Engineer: The target is a HEPN domain-containing protein from Candidatus Gottesmanbacteria: MKKTNPSDWLFFAQSDLDGARILAHDGIYHIACFHCQQAAEKALKAYILSTGKVPPKVHTLQELAERAAKTLREIEQFRRQLIVLDTFYIPTRYPDALPGSLPEGLPTKRDAEEAITMAEQLLTLTQEHI

The starting binder is an antibody Fv: VH: EVKLEESGGGLVQPGGSMKLSCAASGFTFSEVLMDWVRQSPEKGLEWVAEINPKAYSYAIHYAESVKGRFTVSRDDSKSSVYLQMNSLRAEDTGIYYCSGADTMYWGQGTLVTVSA VL: QVVLTQSPGIMSASPGEKVTITCSASSSGNYMYWFQQKPGTSPKLWIYSTSNLDSGVPARFRGSGSGTSYSLTISRMEAEDAATYYCQQFLPYGLTFGGGTKLEIK

Structure prediction before any mutation:
Amino acid sequence: MKKTNPSDWLFFAQSDLDGARILAHDGIYHIACFHCQQAAEKALKAYILSTGKVPPKVHTLQELAERAAKTLREIEQFRRQLIVLDTFYIPTRYPDALPGSLPEGLPTKRDAEEAITMAEQLLTLTQEHI
Amino acid sequence: EVKLEESGGGLVQPGGSMKLSCAASGFTFSEVLMDWVRQSPEKGLEWVAEINPKAYSYAIHYAESVKGRFTVSRDDSKSSVYLQMNSLRAEDTGIYYCSGADTMYWGQGTLVTVSA
Amino acid sequence: QVVLTQSPGIMSASPGEKVTITCSASSSGNYMYWFQQKPGTSPKLWIYSTSNLDSGVPARFRGSGSGTSYSLTISRMEAEDAATYYCQQFLPYGLTFGGGTKLEIK
């Protein structure tokens, strides 16, 4: 019997965030950013589950945020941040989509620091409302 | 209740300068991204600039049409955001709004008229 | 880069009539926001994340759409609904707005 509850999602969200911090400290910024996207995804899924609903099986933060916003309007103040975080899912999961076709290239140290801040804020917000 | 109040608009000659202010209350200003948006009959609503909170190192972005001429800033201790406008052109004429928290909050606007 | 094209630019509706305003985005993968503005006032957030009514918005309003095609619908026009409606999307940096639809009461 599979049990899924908000604390399981939050545990793995925190694990992704902790991993992102270590990777960013060691200069592996694109993978740090990917884990920030994953932390946010899991935090939003934890929140949705806490409302008695089944989280959608998607990786897009904008879709998860749309669902969460029905009961947590405060998520709307992160819309631009969520769009930025979503950009880190595709390039780091599909090597044939990585730079050569992107104007800015791989994520920078500043990109990773901002992504960590975004993931921290989303994790805090969801924890406060579960 | 949330309040945003713009000030500093008025009449200015082309090539002139003007500084707009926006005072905020009713939310934690220091944690919120702020935008300037302008409105004219010809172009409708047009985004001008954003300034991020301290957590994002106050990162700033501008619309291409104002880049190099306008400077946005904020003072968290005064819960205020500012727009310094230089080298003003007739096409900069419009009502300037400050907006907060990803367009959830809007001020009443202040009119800027750039005319000889 | 994203262009929002609203249609129609101006329309009129009688009380009780169904109203539909459309907004086309030049690229997909985003959610739509709608604002109501009456003369002499600032825009007010009306519909967020495509389909959620903001606080105080009458239940006769509905937002819908996906991909590149979005709409705002009023099931039964009332005089107080006469206003200009704008669609908006967030970008990674900045905002983009539609050109507006002026809705008048007949």

How does it sit?

Analyst: Every structure and binding outcome here is a prediction, not a measurement. Numbering runs sequentially along each chain. HC and LC mark the binder's heavy and light chain residues, and unmarked residues are the target's.

The Fv lies across a helical face. HC Asp35, HC Glu50 and HC Asp102 form salt bridges with Arg80, while HC Leu33, LC Phe90 and LC Leu95 pack against it. LC Tyr33 and LC Ser49 hydrogen-bond to Glu76 and Arg79. HC Tyr56 and LC Tyr31 cover the flanks.

Engineer: Is predicted binding worse or better with HC Leu33Asp, LC Asp54Val and LC Phe90Trp?

Analyst: Far worse, with no reliable pose. The mutant alters Arg80's packing partners in CDR-H1 and CDR-L3 and removes the CDR-L2 acid that pairs with Arg73. Any of these could be responsible.

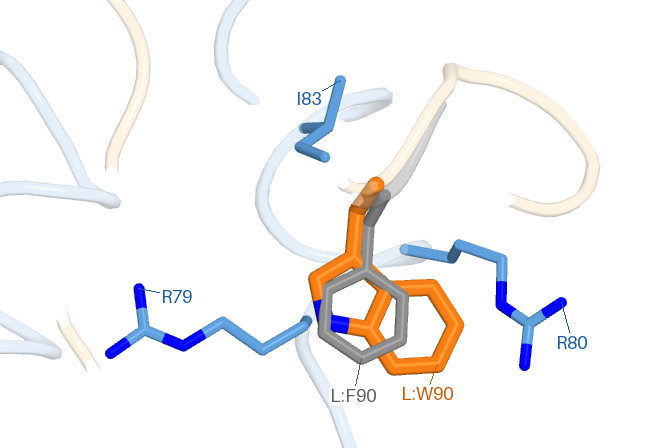
LC Phe90Trp overlaid on the earlier pose near Arg79, Arg80 and Ile83, with the old side chain gray, the new one orange and the target's residues blue. Here and below, any dashes link polar atoms that lie close in one sampled model; a bond that most other predictions lack is treated as absent in the text.

Engineer: What verdict would you give HC Ala55Tyr, HC Tyr56His and LC Tyr31Phe?

Analyst: Unfavourable; predicted binding falls sharply, and the pose is uncertain. In CDR-H2, HC Ala55 only grazes the target, but HC Tyr56 packs on Gln81, Glu114, Thr117, Met118 and Gln121. A smaller, more polar ring may cover that patch poorly, though the added bulk next door or the missing CDR-L1 hydroxyl could also matter.

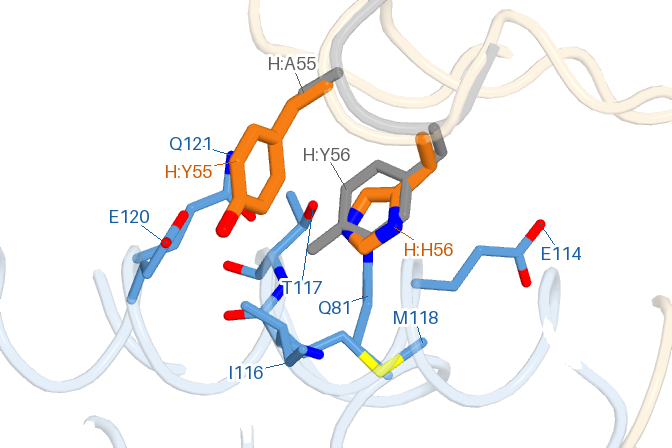
HC Tyr56His and HC Ala55Tyr overlaid on the earlier pose near Gln81, Glu114, Thr117, Met118 and Gln121.

Engineer: Do HC Asp35Glu and LC Tyr48Lys sacrifice binding strength?

Analyst: Yes, a great deal is predicted to go, and no dependable pose emerges. The longer CDR-H1 acid may misplace the salt bridge to Arg80. In the framework, lysine replaces a ring lying on Arg73 and Glu76, and its charge could repel the arginine.

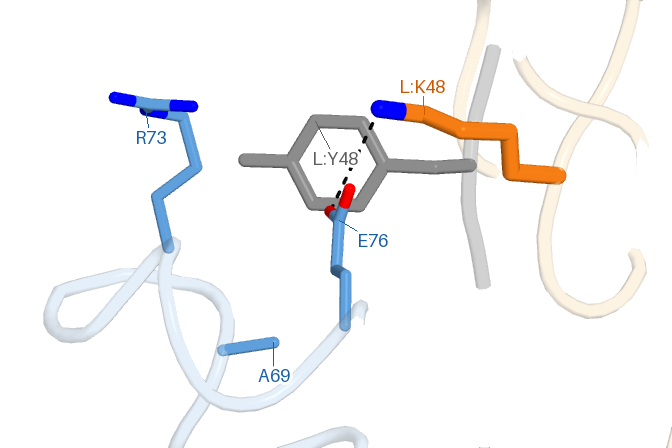
LC Tyr48Lys with Ala69, Arg73 and Glu76.

Engineer: True or false: HC Ser57His and HC Asp102Asn would cost the binder some binding.

Analyst: False; it is predicted to gain, and this mutant becomes the current lead. In CDR-H2, serine hardly reaches Arg110, whereas histidine packs on and hydrogen-bonds with both Arg110 and Glu114, using its backbone for the arginine bond.

In CDR-H3, asparagine trades the Arg80 salt bridge for a hydrogen bond, and bonds to the backbone of Glu76 and Gln77 instead of Arg79. Its amide can donate to carbonyls, which aspartate cannot. LC Gly29 loses its bond to Gln62. Either mutation could explain the gain.

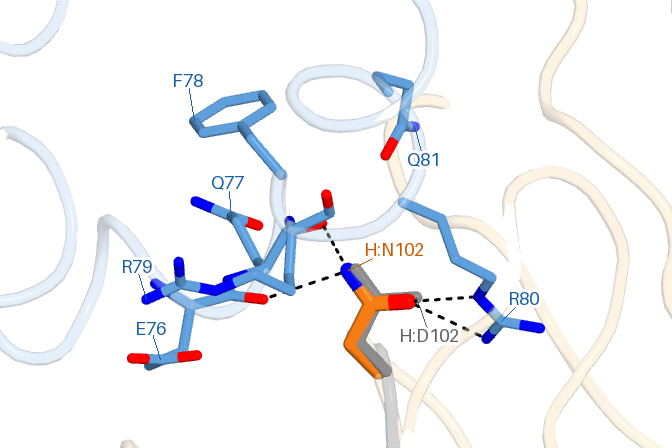
HC Asp102Asn with Glu76, Gln77, Arg79 and Arg80.

Engineer: In which direction do HC Tyr56Phe and LC Leu95Val push binding?

Analyst: Nowhere much in the prediction, so the current lead stays. Phenylalanine loses the hydrogen bond to Gln121 but keeps the ring's packing, suggesting the hydroxyl is dispensable. The shorter valine in CDR-L3 withdraws from Arg80, while HC His57 picks up a bond to Glu113.

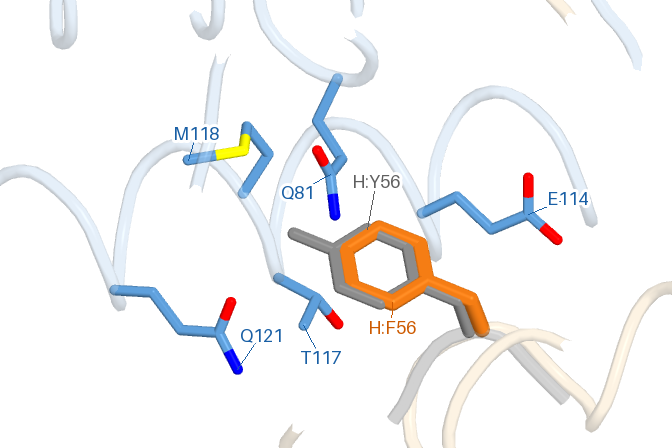
HC Tyr56Phe with Gln81, Glu114, Thr117, Met118 and Gln121.

Engineer: Rate LC Asn52Thr, LC Leu91Tyr and LC Leu95Phe: helps, hurts, or neutral?

Analyst: The set is predicted to help, and it carries forward into the current lead. Threonine in CDR-L2 eases away from Lys70, and LC residue 91 still only skims Arg80 and Ile83. LC Phe95 packs on Arg80 as leucine did, and HC His57 gains the Glu113 bond. A flat ring may suit arginine, but the contacts don't clearly explain the improvement.

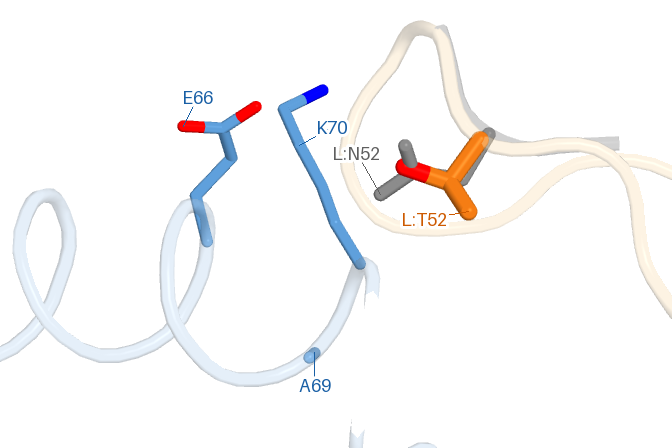
LC Asn52Thr with Glu66, Ala69 and Lys70.

Engineer: Is binding expected to be worse or better with LC Tyr48Asp and LC Pro92Ile?

Analyst: Far worse. In the current lead, LC Tyr48 packs on Ala69, Arg73 and Glu76 and bonds to the Ala69 backbone. Aspartate keeps only the Glu76 contact, putting like charges together, which is a plausible cause. Isoleucine in CDR-L3 extends from Ile83 to Val84 and Pro103, but losing proline may loosen the loop.

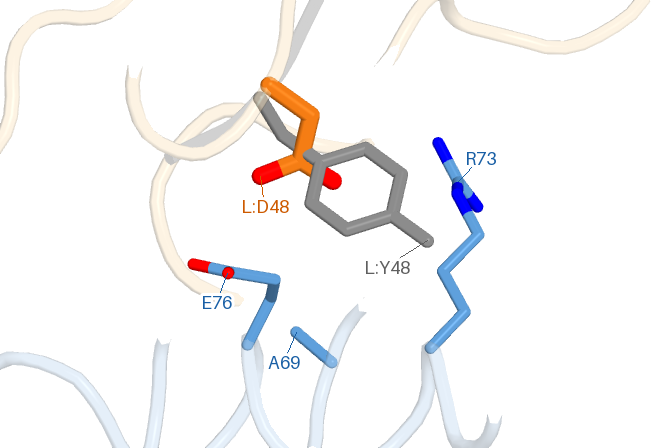
LC Tyr48Asp with Ala69, Arg73 and Glu76.

Engineer: What is your verdict on LC Ser51Asp and LC Gly94Ser?

Analyst: Neutral; predicted binding is about flat. Where serine in CDR-L2 made little contact, aspartate forms a salt bridge with Lys70 but also sits near Glu66, so attraction and repulsion may cancel. LC residue 94, in CDR-L3, stays at the fringe of Arg80.

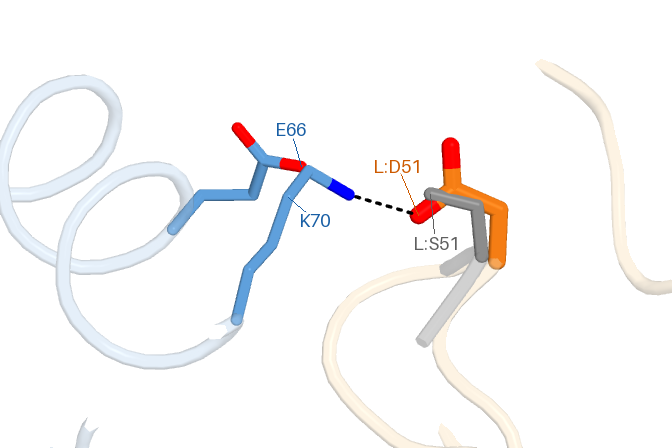
LC Ser51Asp with Glu66 and Lys70.

Engineer: Do HC Leu33Gln, HC Tyr105Glu and LC Gly94Glu sacrifice strength?

Analyst: No, predicted strength is roughly preserved. Glutamine exchanges packing on Arg80 for a hydrogen bond to Gln81, perhaps an even trade. HC residue 105 in CDR-H3 makes no lasting contact either way, and LC Glu94 remains peripheral.

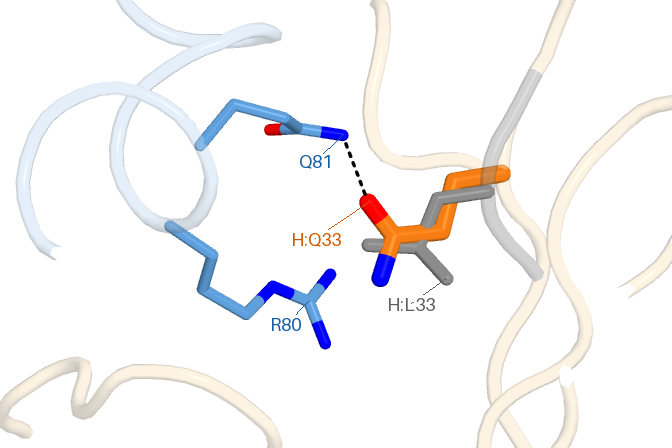
HC Leu33Gln with Arg80 and Gln81.

Engineer: True or false: LC Tyr33Phe, LC Tyr48His and LC Pro92Arg would cost binding.

Analyst: True, a large loss is predicted. Without its hydroxyl, LC residue 33 in CDR-L1 cannot hydrogen-bond to Glu76 and Arg79. Histidine bonds to Glu76 but gives up Ala69, and arginine contacts Val84 where proline met Ile83. LC Tyr31 also slips off Glu63 and Glu66. The lost hydroxyl is one suspect among several.

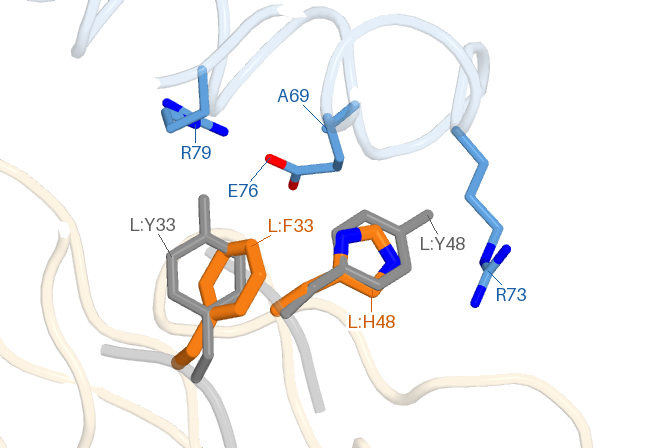
LC Tyr48His and LC Tyr33Phe with Ala69, Arg73, Glu76 and Arg79.

Engineer: Which way do HC Met104Phe and LC Tyr31Phe push binding?

Analyst: Steeply downward in the prediction. Methionine in CDR-H3 lies against Arg73, Glu76 and Gln77, and the stiffer phenylalanine misses Gln77. LC Phe31 packs on Gln62, Glu63 and Glu66 just as tyrosine does, though it is less polar for such a polar patch. These small changes don't account for so large a drop.

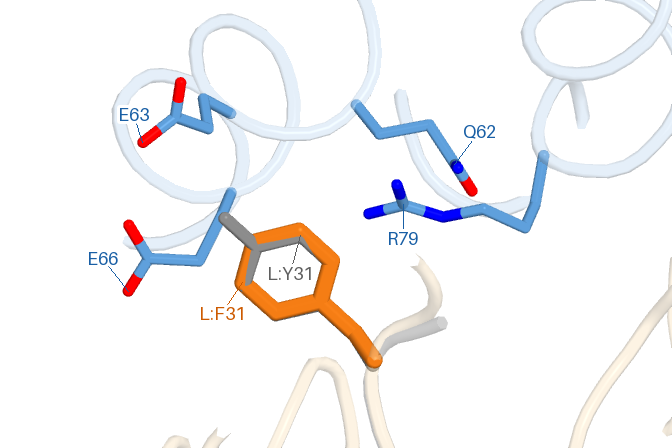
LC Tyr31Phe with Gln62, Glu63, Glu66 and Arg79.

Engineer: How do you rate LC Ser49Leu, LC Phe90Gly and LC Phe95His?

Analyst: They hurt predicted binding badly. Leucine in CDR-L2 adds packing but cannot make serine's hydrogen bonds to Glu76 and Arg79. Glycine removes the ring lying on Arg79 and Arg80, and histidine only brushes Arg80. Losing both polar anchoring and cover for the arginines probably adds up.

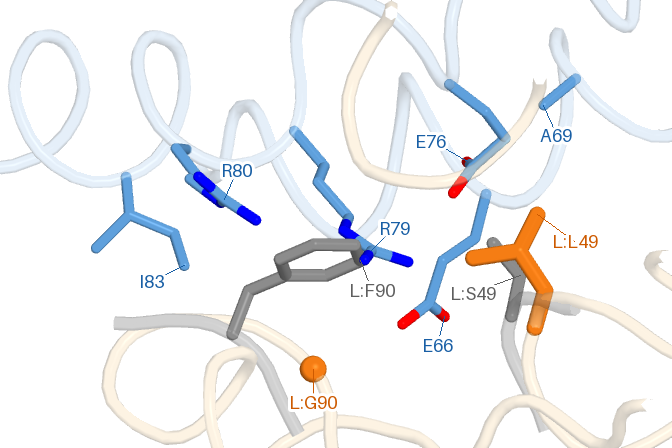
LC Ser49Leu and LC Phe90Gly with Glu66, Glu76, Arg79 and Arg80.

Engineer: Is predicted binding worse or better with LC Tyr31Pro, LC Tyr48Trp and LC Gly94Gln?

Analyst: Worse. Proline gives up most of tyrosine's contact with Gln62, Glu63 and Glu66. Tryptophan keeps the packing at LC position 48 but not the Ala69 backbone bond, and neighbouring LC Ser49 loses its bond to Glu76, perhaps through crowding. Glutamine stays at the margin, so the other mutations are likelier causes.

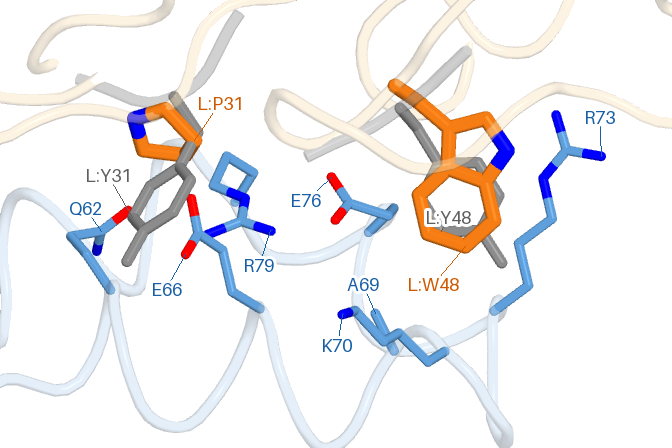
LC Tyr48Trp and LC Tyr31Pro with Gln62, Glu66, Ala69, Arg73 and Glu76.

Engineer: What verdict do HC Asn102Thr and LC Tyr31Val get?

Analyst: Unfavourable; predicted binding goes down. Threonine holds on to Gln77 but loses the bonds to Arg80 and the Glu76 backbone. Valine reaches only Glu66, leaving Gln62 and Glu63. Both side chains may simply be too short.

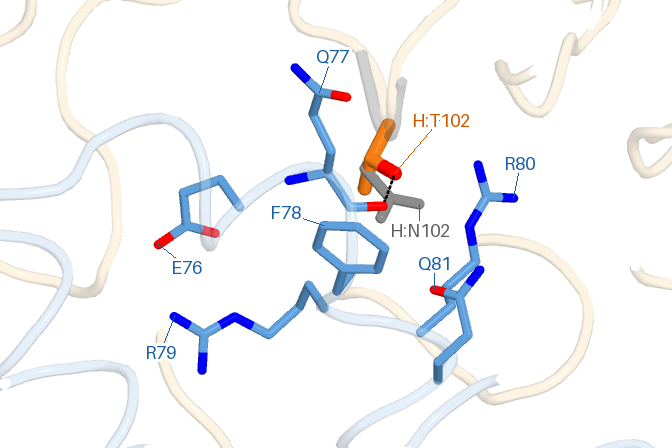
HC Asn102Thr with Glu76, Gln77 and Arg80.

Engineer: Do HC Asn102Gln and LC Tyr91Trp sacrifice strength?

Analyst: No, it is expected to hold about level. Glutamine keeps the bonds to Arg80 and the Gln77 backbone, dropping the one to Glu76 and adding one to Gln81. An amide of either length seems to fit. Tryptophan, like tyrosine, makes only glancing contact with Arg80 and Ile83.

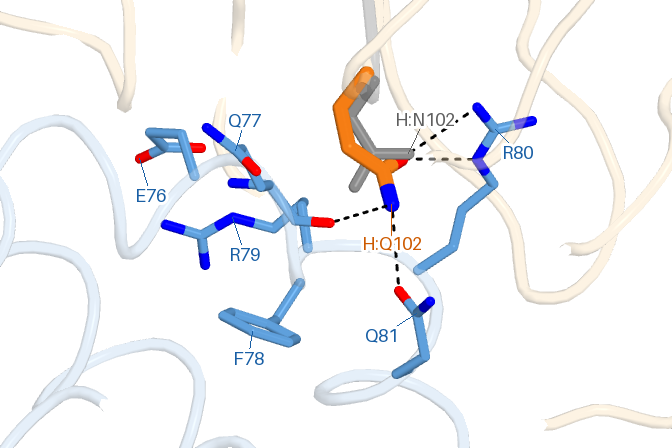
HC Asn102Gln with Glu76, Gln77, Arg80 and Gln81.

Engineer: True or false: LC Tyr33Gln and LC Ser49Asp would cost binding.

Analyst: True, the predicted loss is large. Both original side chains hydrogen-bond to Glu76 and Arg79. Glutamine scarcely reaches Glu76, and aspartate gains a salt bridge to Arg79 at the price of a like charge beside Glu76. This oppositely charged pair probably prefers neutral hydroxyls, which can both donate and accept.

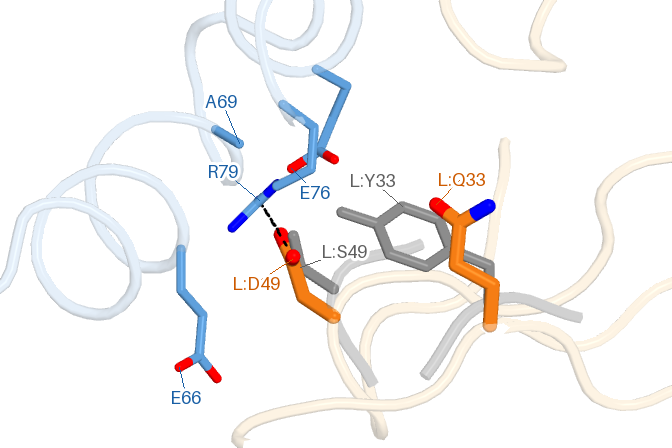
LC Ser49Asp and LC Tyr33Gln with Glu66, Glu76 and Arg79.

Engineer: In which direction do LC Tyr91Ala and LC Gly94Asp push binding?

Analyst: Predicted binding stays about where it is. Both positions remain on the edge of the interface near Arg80. That alanine is tolerated suggests LC Tyr91 contributes little to the current lead.

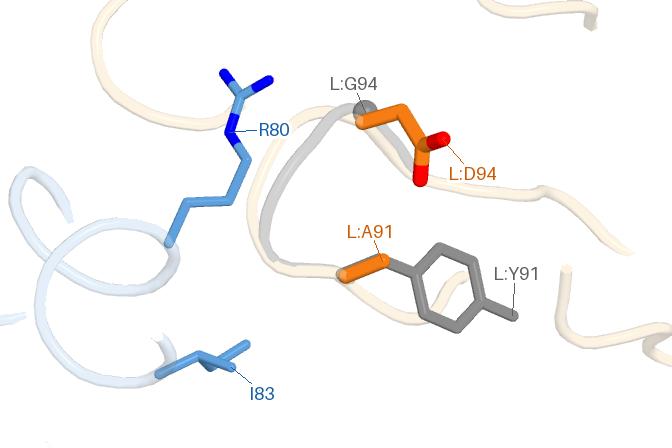
LC Tyr91Ala and LC Gly94Asp with Arg80 and Ile83.

Engineer: Which design comes out best overall?

Analyst: The one carrying HC Ser57His, HC Asp102Asn, LC Asn52Thr, LC Leu91Tyr and LC Leu95Phe. It is predicted to bind far better than the start, with a confidently modelled interface.

Its sequence is: VH: EVKLEESGGGLVQPGGSMKLSCAASGFTFSEVLMDWVRQSPEKGLEWVAEINPKAYHYAIHYAESVKGRFTVSRDDSKSSVYLQMNSLRAEDTGIYYCSGANTMYWGQGTLVTVSA VL: QVVLTQSPGIMSASPGEKVTITCSASSSGNYMYWFQQKPGTSPKLWIYSTSTLDSGVPARFRGSGSGTSYSLTISRMEAEDAATYYCQQFYPYGFTFGGGTKLEIK

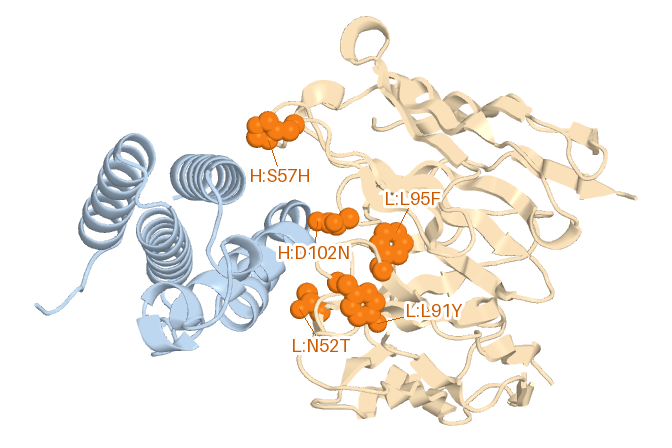
The whole final complex, with the target pale blue, the binder pale orange and the side chains that differ from the start as orange spheres.

Engineer: So what does this target want from a binder?

Analyst: The mutations come in groups, so single positions are inferences. Around Arg80, the predictions favor acids at HC Asp35 and HC Glu50, rings at LC Phe90 and LC Phe95, and a neutral amide at HC position 102. Glu76 and Arg79 suit the hydroxyls of LC Tyr33 and LC Ser49, with LC Tyr48 and flexible HC Met104 packing alongside and LC Asp54 pairing with Arg73.

On the flanks, they favor tyrosine or phenylalanine at HC position 56, histidine at HC position 57 reaching toward Arg110 and Glu114, tyrosine at LC position 31, and LC Pro92 against Ile83. LC positions 91 and 94 tolerate varied side chains.

They disfavor acids beside Glu76, removing the hydroxyls that bond to it, and shrinking the rings at LC positions 31, 48 and 90. A new salt bridge offers no predicted gain in the mutants where it also brings like charges together.